The target is an ArnR1-like winged helix-turn-helix domain-containing protein from Candidatus Verstraetearchaeota archaeon: MAEESEDVKKAIEYLNEYWSVGILRFFSDLKMMGVSDPKAVLRALVEKGYVELTSSGVVNATDKLPKVKKAKTLADLLGF

The starting binder is a nanobody: QVQLQESGGGLVQAGGSLRLSCAASGRTFSTDVMGWFRQAPGTEREFVAAIEIISGTTYYADSVKGRFTISIDKAKNTVYLQMNSLKPEDTAVYYCAAIELLPSGGGLFYWGQGTQVTVSS

This is the structural model for those sequences.
Amino acid sequence: MAEESEDVKKAIEYLNEYWSVGILRFFSDLKMMGVSDPKAVLRALVEKGYVELTSSGVVNATDKLPKVKKAKTLADLLGF
Amino acid sequence: QVQLQESGGGLVQAGGSLRLSCAASGRTFSTDVMGWFRQAPGTEREFVAAIEIISGTTYYADSVKGRFTISIDKAKNTVYLQMNSLKPEDTAVYYCAAIELLPSGGGLFYWGQGTQVTVSS
């Protein structure tokens, strides 16, 4: 549960940078990031509505994907 | 999968007070910061106030300092925004946010649905 939640978070970060990606590349990249079971992560993302998987094997992020905002300080993150 | 439900919005006259609540529910999450943002029609969403869950450190936008107070009831997973001395400029939809800080830098934002606050002059 905690491991699965962390792996899903890694995938969310990935998809914030790579909005659309082929499934084989997605699995390979997640494994390089330390995700042991990329297929389980993909299932979770589809169930949450964060991604769609096309019949041609493309993983597309949806508008429901949580947004990652990059910032060096908390002040920059919050905008104050 | 955190879910945030705001309440406490409404119509109030200038100089009045409102208290907003944001109840967090769903899967236990490692939320680091909770806060309030607001958005008026035709503007970008702007920061209002935030609180670090563990330390209790608070942050405020300059426009609300001295008038607004953020607090948290950790047992209820609920954050509050006490808004005093309200001005027409405070009219906006107020959004609760839960923020999970990332080791890579930055944060993952989860948003509530928003609650309307209208301050009439």

Residues are numbered sequentially along each chain, not by an antibody scheme. The site comprises a target helix bearing K9 and E13, the strand K67–K69 with its flanking loops, and a hydrophobic patch of L74, L77, L78 and F80. The binder's CDR3 runs along the strand, while its F47 and Y59 rest on the patch. All structures and binding outcomes here are computed, not measured.

The first mutant combines R27L in CDR1 with L101M and G106R in CDR3, and it is modeled to impair binding. In the starting design, R27 hydrogen-bonds to target S5, L101 grazes target L74 and L77, and the G106 backbone bonds to that of target A71. The mutant has no reliable pose, and the loss cannot be assigned to one mutation. The starting design remains the incumbent, the best design so far.

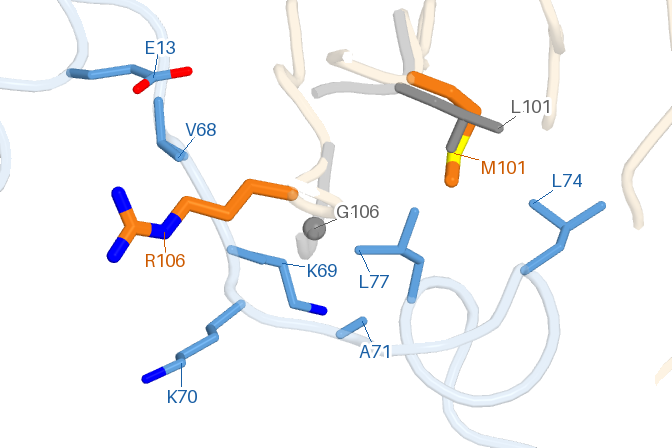
G106R and L101M near target K69, A71, L74 and L77, with old side chains in gray, new ones in orange and target residues in blue. Throughout, dashed lines are the polar contacts of just the one model drawn; the discussion ignores those that don't recur across predictions.

S104W, in CDR3, is expected to strengthen the complex. Serine only brushes target E13 and K70, whereas tryptophan lies against target E6, K9, K10 and E13 and hydrogen-bonds to E13. The indole probably helps by covering the aliphatic stems of these charged side chains. Binder L108 also gains contact with target I12, and binder Y110 a hydrogen bond to target E4. S104W is carried forward.

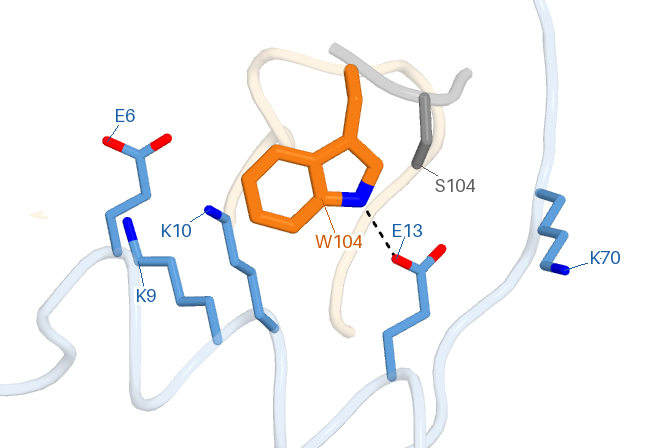
S104W with target E6, K9, K10, E13 and K70.

Against the new incumbent, L108I is predicted to bind more strongly. This CDR3 leucine contacts target K9, I12 and V68; isoleucine keeps K9 and trades the others for P66. The bond from binder Y110 to target E4 is lost, so the contacts do not readily explain the gain. A β-branched residue may favor the extended backbone that pairs with the target strand. L108I is retained.

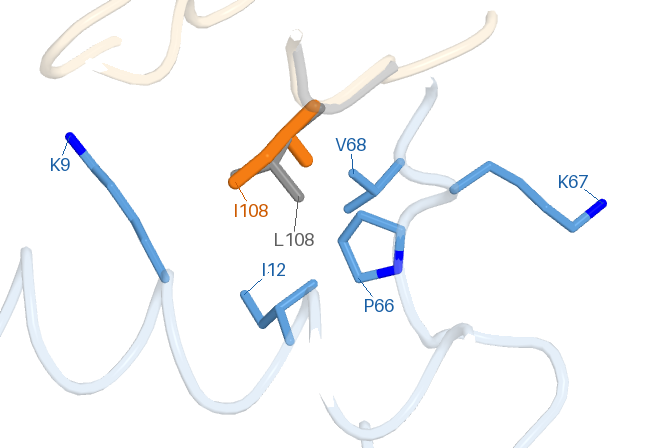
L108I with target K9, I12, P66 and V68.

Binding is evaluated for P103K, which is computed to hurt it greatly. This CDR3 proline has no persistent target contact, and lysine only just reaches target E6. Losing proline's restraint on the loop may cost more than that marginal contact returns. The mutation is dropped.

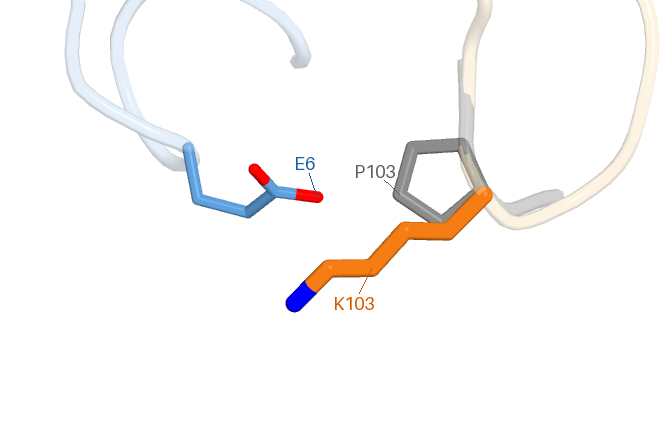
P103K with target E6.

Of the incumbent and the G106Y mutant, the better predicted binder is the incumbent, by far. G106 forms a backbone hydrogen bond with target A71, and with tyrosine the complex cannot be modeled confidently. The loop may need glycine's small size or unusual backbone angles here.

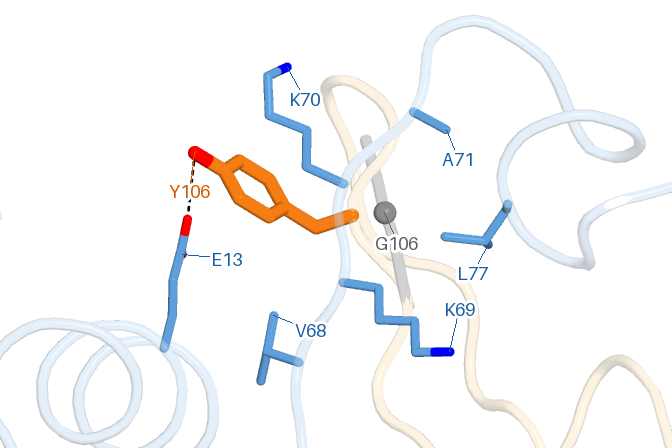
G106Y with target E13, K69, K70 and A71.

What E100Q, G105H and G107S together produce is much weaker predicted binding. In the incumbent's CDR3, E100 forms a salt bridge with target K9, G105 skims target A71, and G107 pairs with the target K69 backbone. No dependable pose emerges. Charge loss and crowding at the glycines are both plausible causes, but this mutant cannot separate them, and it is discarded.

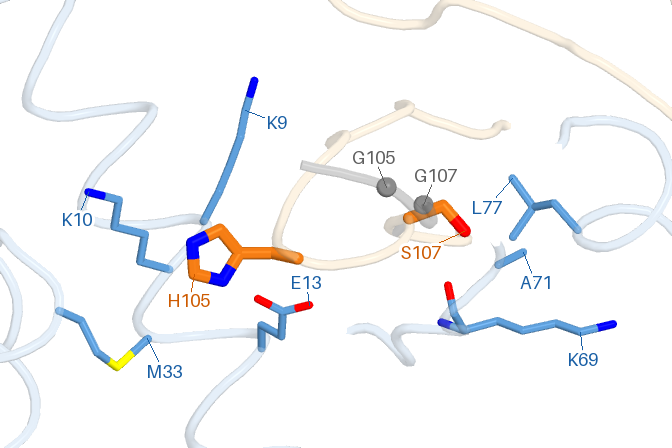
G105H and G107S, overlaid on the incumbent's pose, with target E13, K69, A71 and L77.

What is modeled next is F109W, and it appears to impair binding severely. F109, in CDR3, bonds backbone to backbone with target K67 and sets its ring against target K69 and L77. The mutant's placement is uncertain, although the larger indole may fit that space poorly. F109 stays.

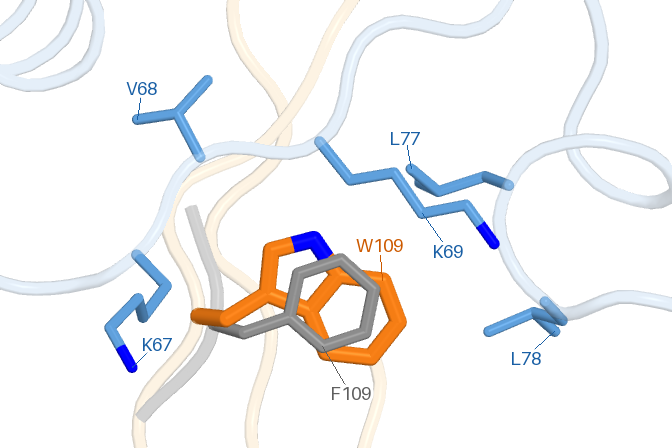
F109W, overlaid on the incumbent's pose, with target K67, K69, L77 and L78.

E52R, in CDR2, is expected to weaken the complex greatly. E52 makes only glancing contact with target L74, and the mutant yields no trustworthy pose, so contacts do not explain the result. A long cationic side chain may be unwelcome beside a hydrophobic patch in a lysine-rich site. E52 is kept.

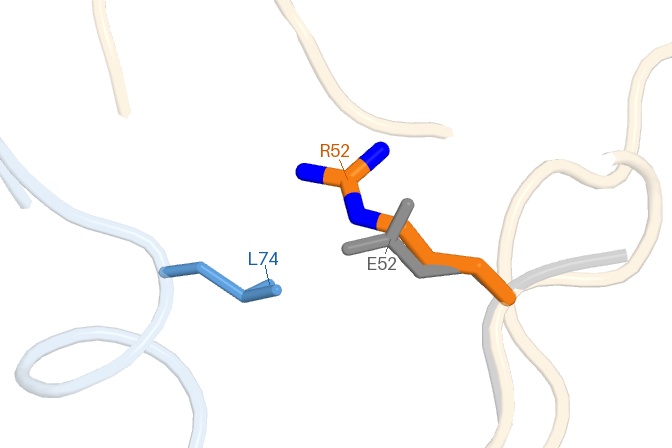
E52R, overlaid on the incumbent's pose, with target L74.

Compared with the incumbent, G107S alone is predicted to bind far more weakly. Glycine hydrogen-bonds to the target K69 backbone, whereas the serine mutant has no well-defined binding mode. Even a small side chain seems to obstruct this pairing, which could suffice to explain the earlier loss with E100Q, G105H and G107S. The incumbent stands.

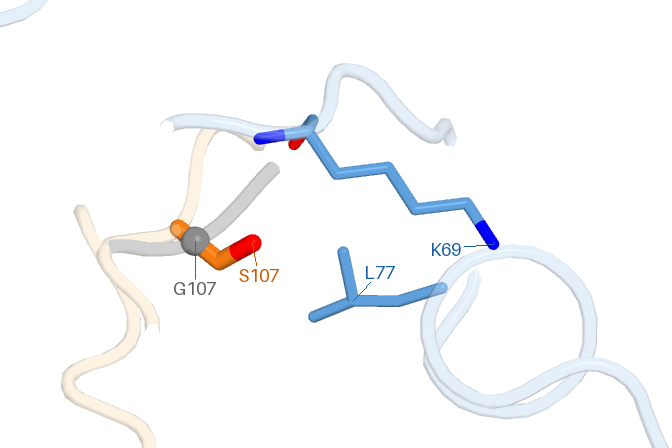
G107S, overlaid on the incumbent's pose, with target K69 and L77.

Binding is evaluated for G26D, P103K and W104S, which together are computed to help it. Position 26, in CDR1, has no lasting target contact before or after. Unlike proline, K103 lies against target E6, a partner of opposite charge. S104 gives up tryptophan's packing against target E6, K10 and E13, but keeps a hydrogen bond to E13 and adds one to target K70. The binder's G105 backbone also bonds to K70, and binder L102 shifts from target K9 to E13 and V68.

P103K was unfavorable beside W104, so the smaller serine may let the loop settle differently and accommodate lysine. No single mutation can be credited, however, and all three are carried forward.

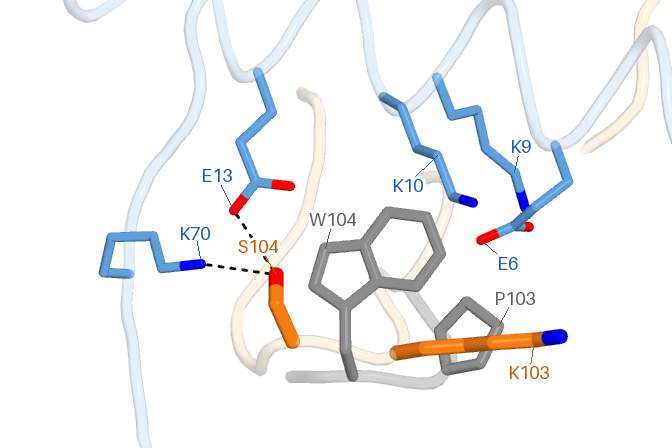
W104S and P103K with target E6, K10, E13 and K70.

Between this incumbent and the I108L revertant, the prediction strongly favors the incumbent. Isoleucine contacts target K9, I12 and P66; leucine exchanges K9 for V68, and the bond from binder G105 to target K70 disappears. Isoleucine is thus preferred in two backgrounds, which suggests that its shape helps position the loop. I108 stays.

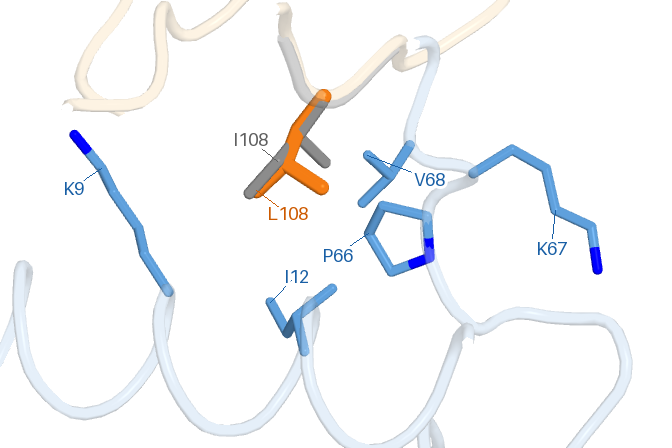
I108L with target K9, I12, P66 and V68.

What G106L produces is much weaker modeled binding. The incumbent's backbone bond to target A71 gives way to a complex with no reliable geometry. An aliphatic side chain fares as the aromatic one did, consistent with a limit on space or backbone conformation. G106 is kept.

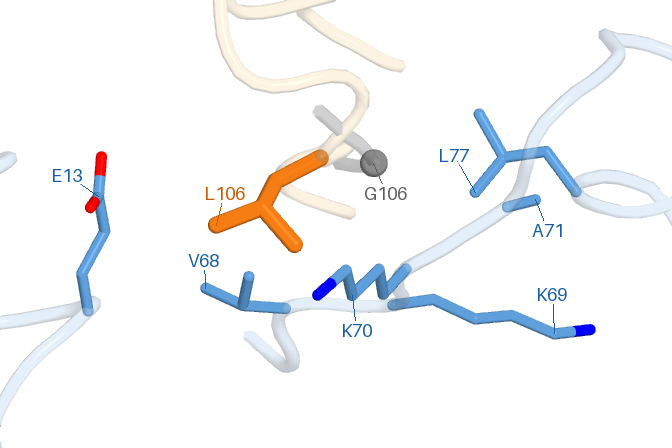
G106L with target V68, K69, K70 and A71.

F109W is modeled again, in the current background, and appears to impair binding sharply. Here tryptophan preserves the backbone bond to target K67 and the packing against target K69 and L77. Binder A50 gains contact with target L78, while binder L102 moves from target E13 to K9. These shifts hint at a displaced interface but do not account for so large a loss. The mutation is dropped.

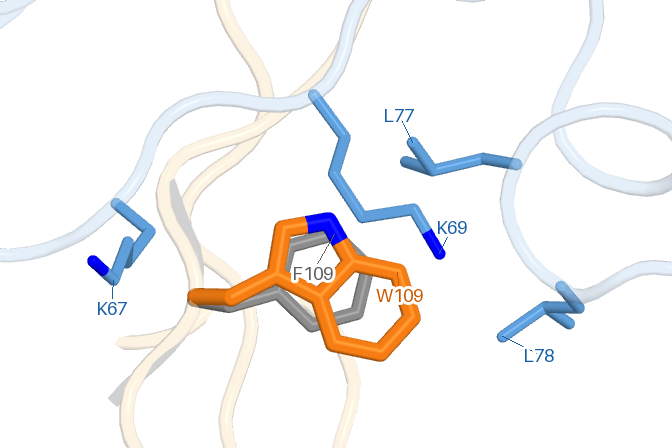
F109W with target K67, K69, L77 and L78.

V33L, in CDR1, is expected to leave the strength of the complex about unchanged. Valine scarcely reaches target L74, and the longer leucine packs against it. The closer hydrophobic contact brings no evident benefit, so the incumbent keeps V33.

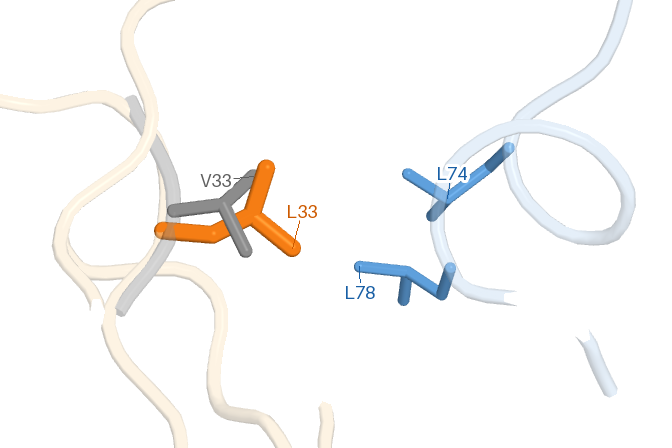
V33L with target L74 and L78.

Relative to the incumbent, G106W is computed to bind far more weakly. Glycine's backbone bonds to target A71, but the tryptophan mutant cannot be placed with confidence. As with tyrosine and leucine, bulk probably disrupts this close approach. The incumbent is unchanged.

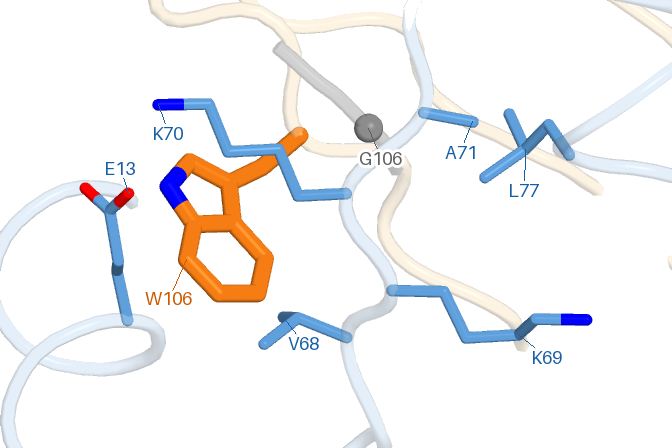
G106W with target E13, K69, A71 and L77.

Binding is evaluated for F109M, which is predicted to hurt it severely. Phenylalanine pairs with the target K67 backbone and rests on target K69 and L77; methionine gives no convincing pose and is not retained. Since both a flexible chain and a larger ring fare poorly, the site appears to select phenylalanine's shape as well as its hydrophobicity.

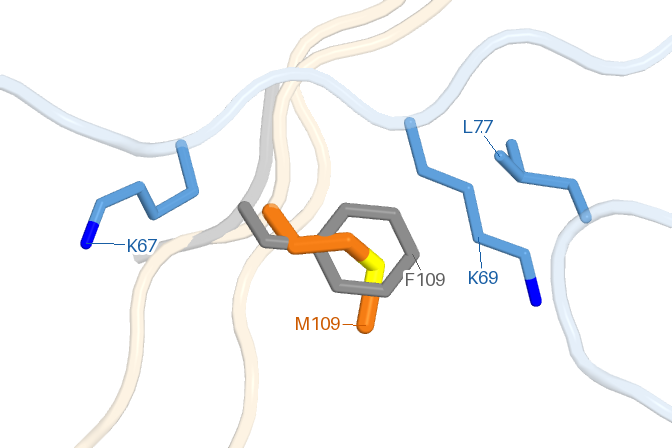
F109M, overlaid on the incumbent's pose, with target K67, K69 and L77.

The best design overall carries G26D, P103K and L108I, with position 104 back to serine. Its interface is modeled confidently, and it is predicted to bind far better than the starting nanobody: QVQLQESGGGLVQAGGSLRLSCAASDRTFSTDVMGWFRQAPGTEREFVAAIEIISGTTYYADSVKGRFTISIDKAKNTVYLQMNSLKPEDTAVYYCAAIELLKSGGGIFYWGQGTQVTVSS

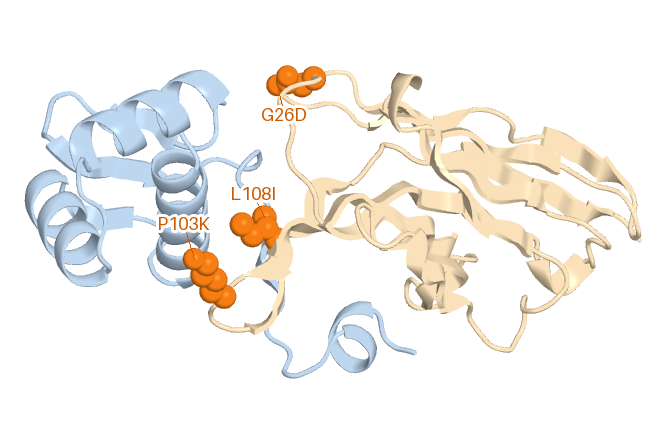
The final complex, with the target in pale blue, the binder in pale orange and side chains that differ from the start as orange spheres.

The predictions favor a binder whose CDR3 backbone pairs with the target, with binder G106, G107 and F109 bonding to target A71, K69 and K67, respectively. Glycine is preferred at 106 and 107, phenylalanine at 109, and isoleucine over leucine at 108, against target K9, I12 and P66. Around this segment, binder E100 meets target K9, binder L102 covers target E13 and V68, and binder Y110 rests on target P66. The binder's aromatic F37, F47 and Y59 cover the patch at target L74, L78 and F80. None of these surrounding positions is tested on its own.

At the loop tip, the favored combination, obtained alongside G26D, is lysine at 103 against target E6 and a small hydrogen-bonding serine at 104 between target E13 and K70. The predictions argue against bulk at 106, even serine at 107, tryptophan or methionine at 109, arginine at 52, and introducing lysine at 103 while 104 is tryptophan.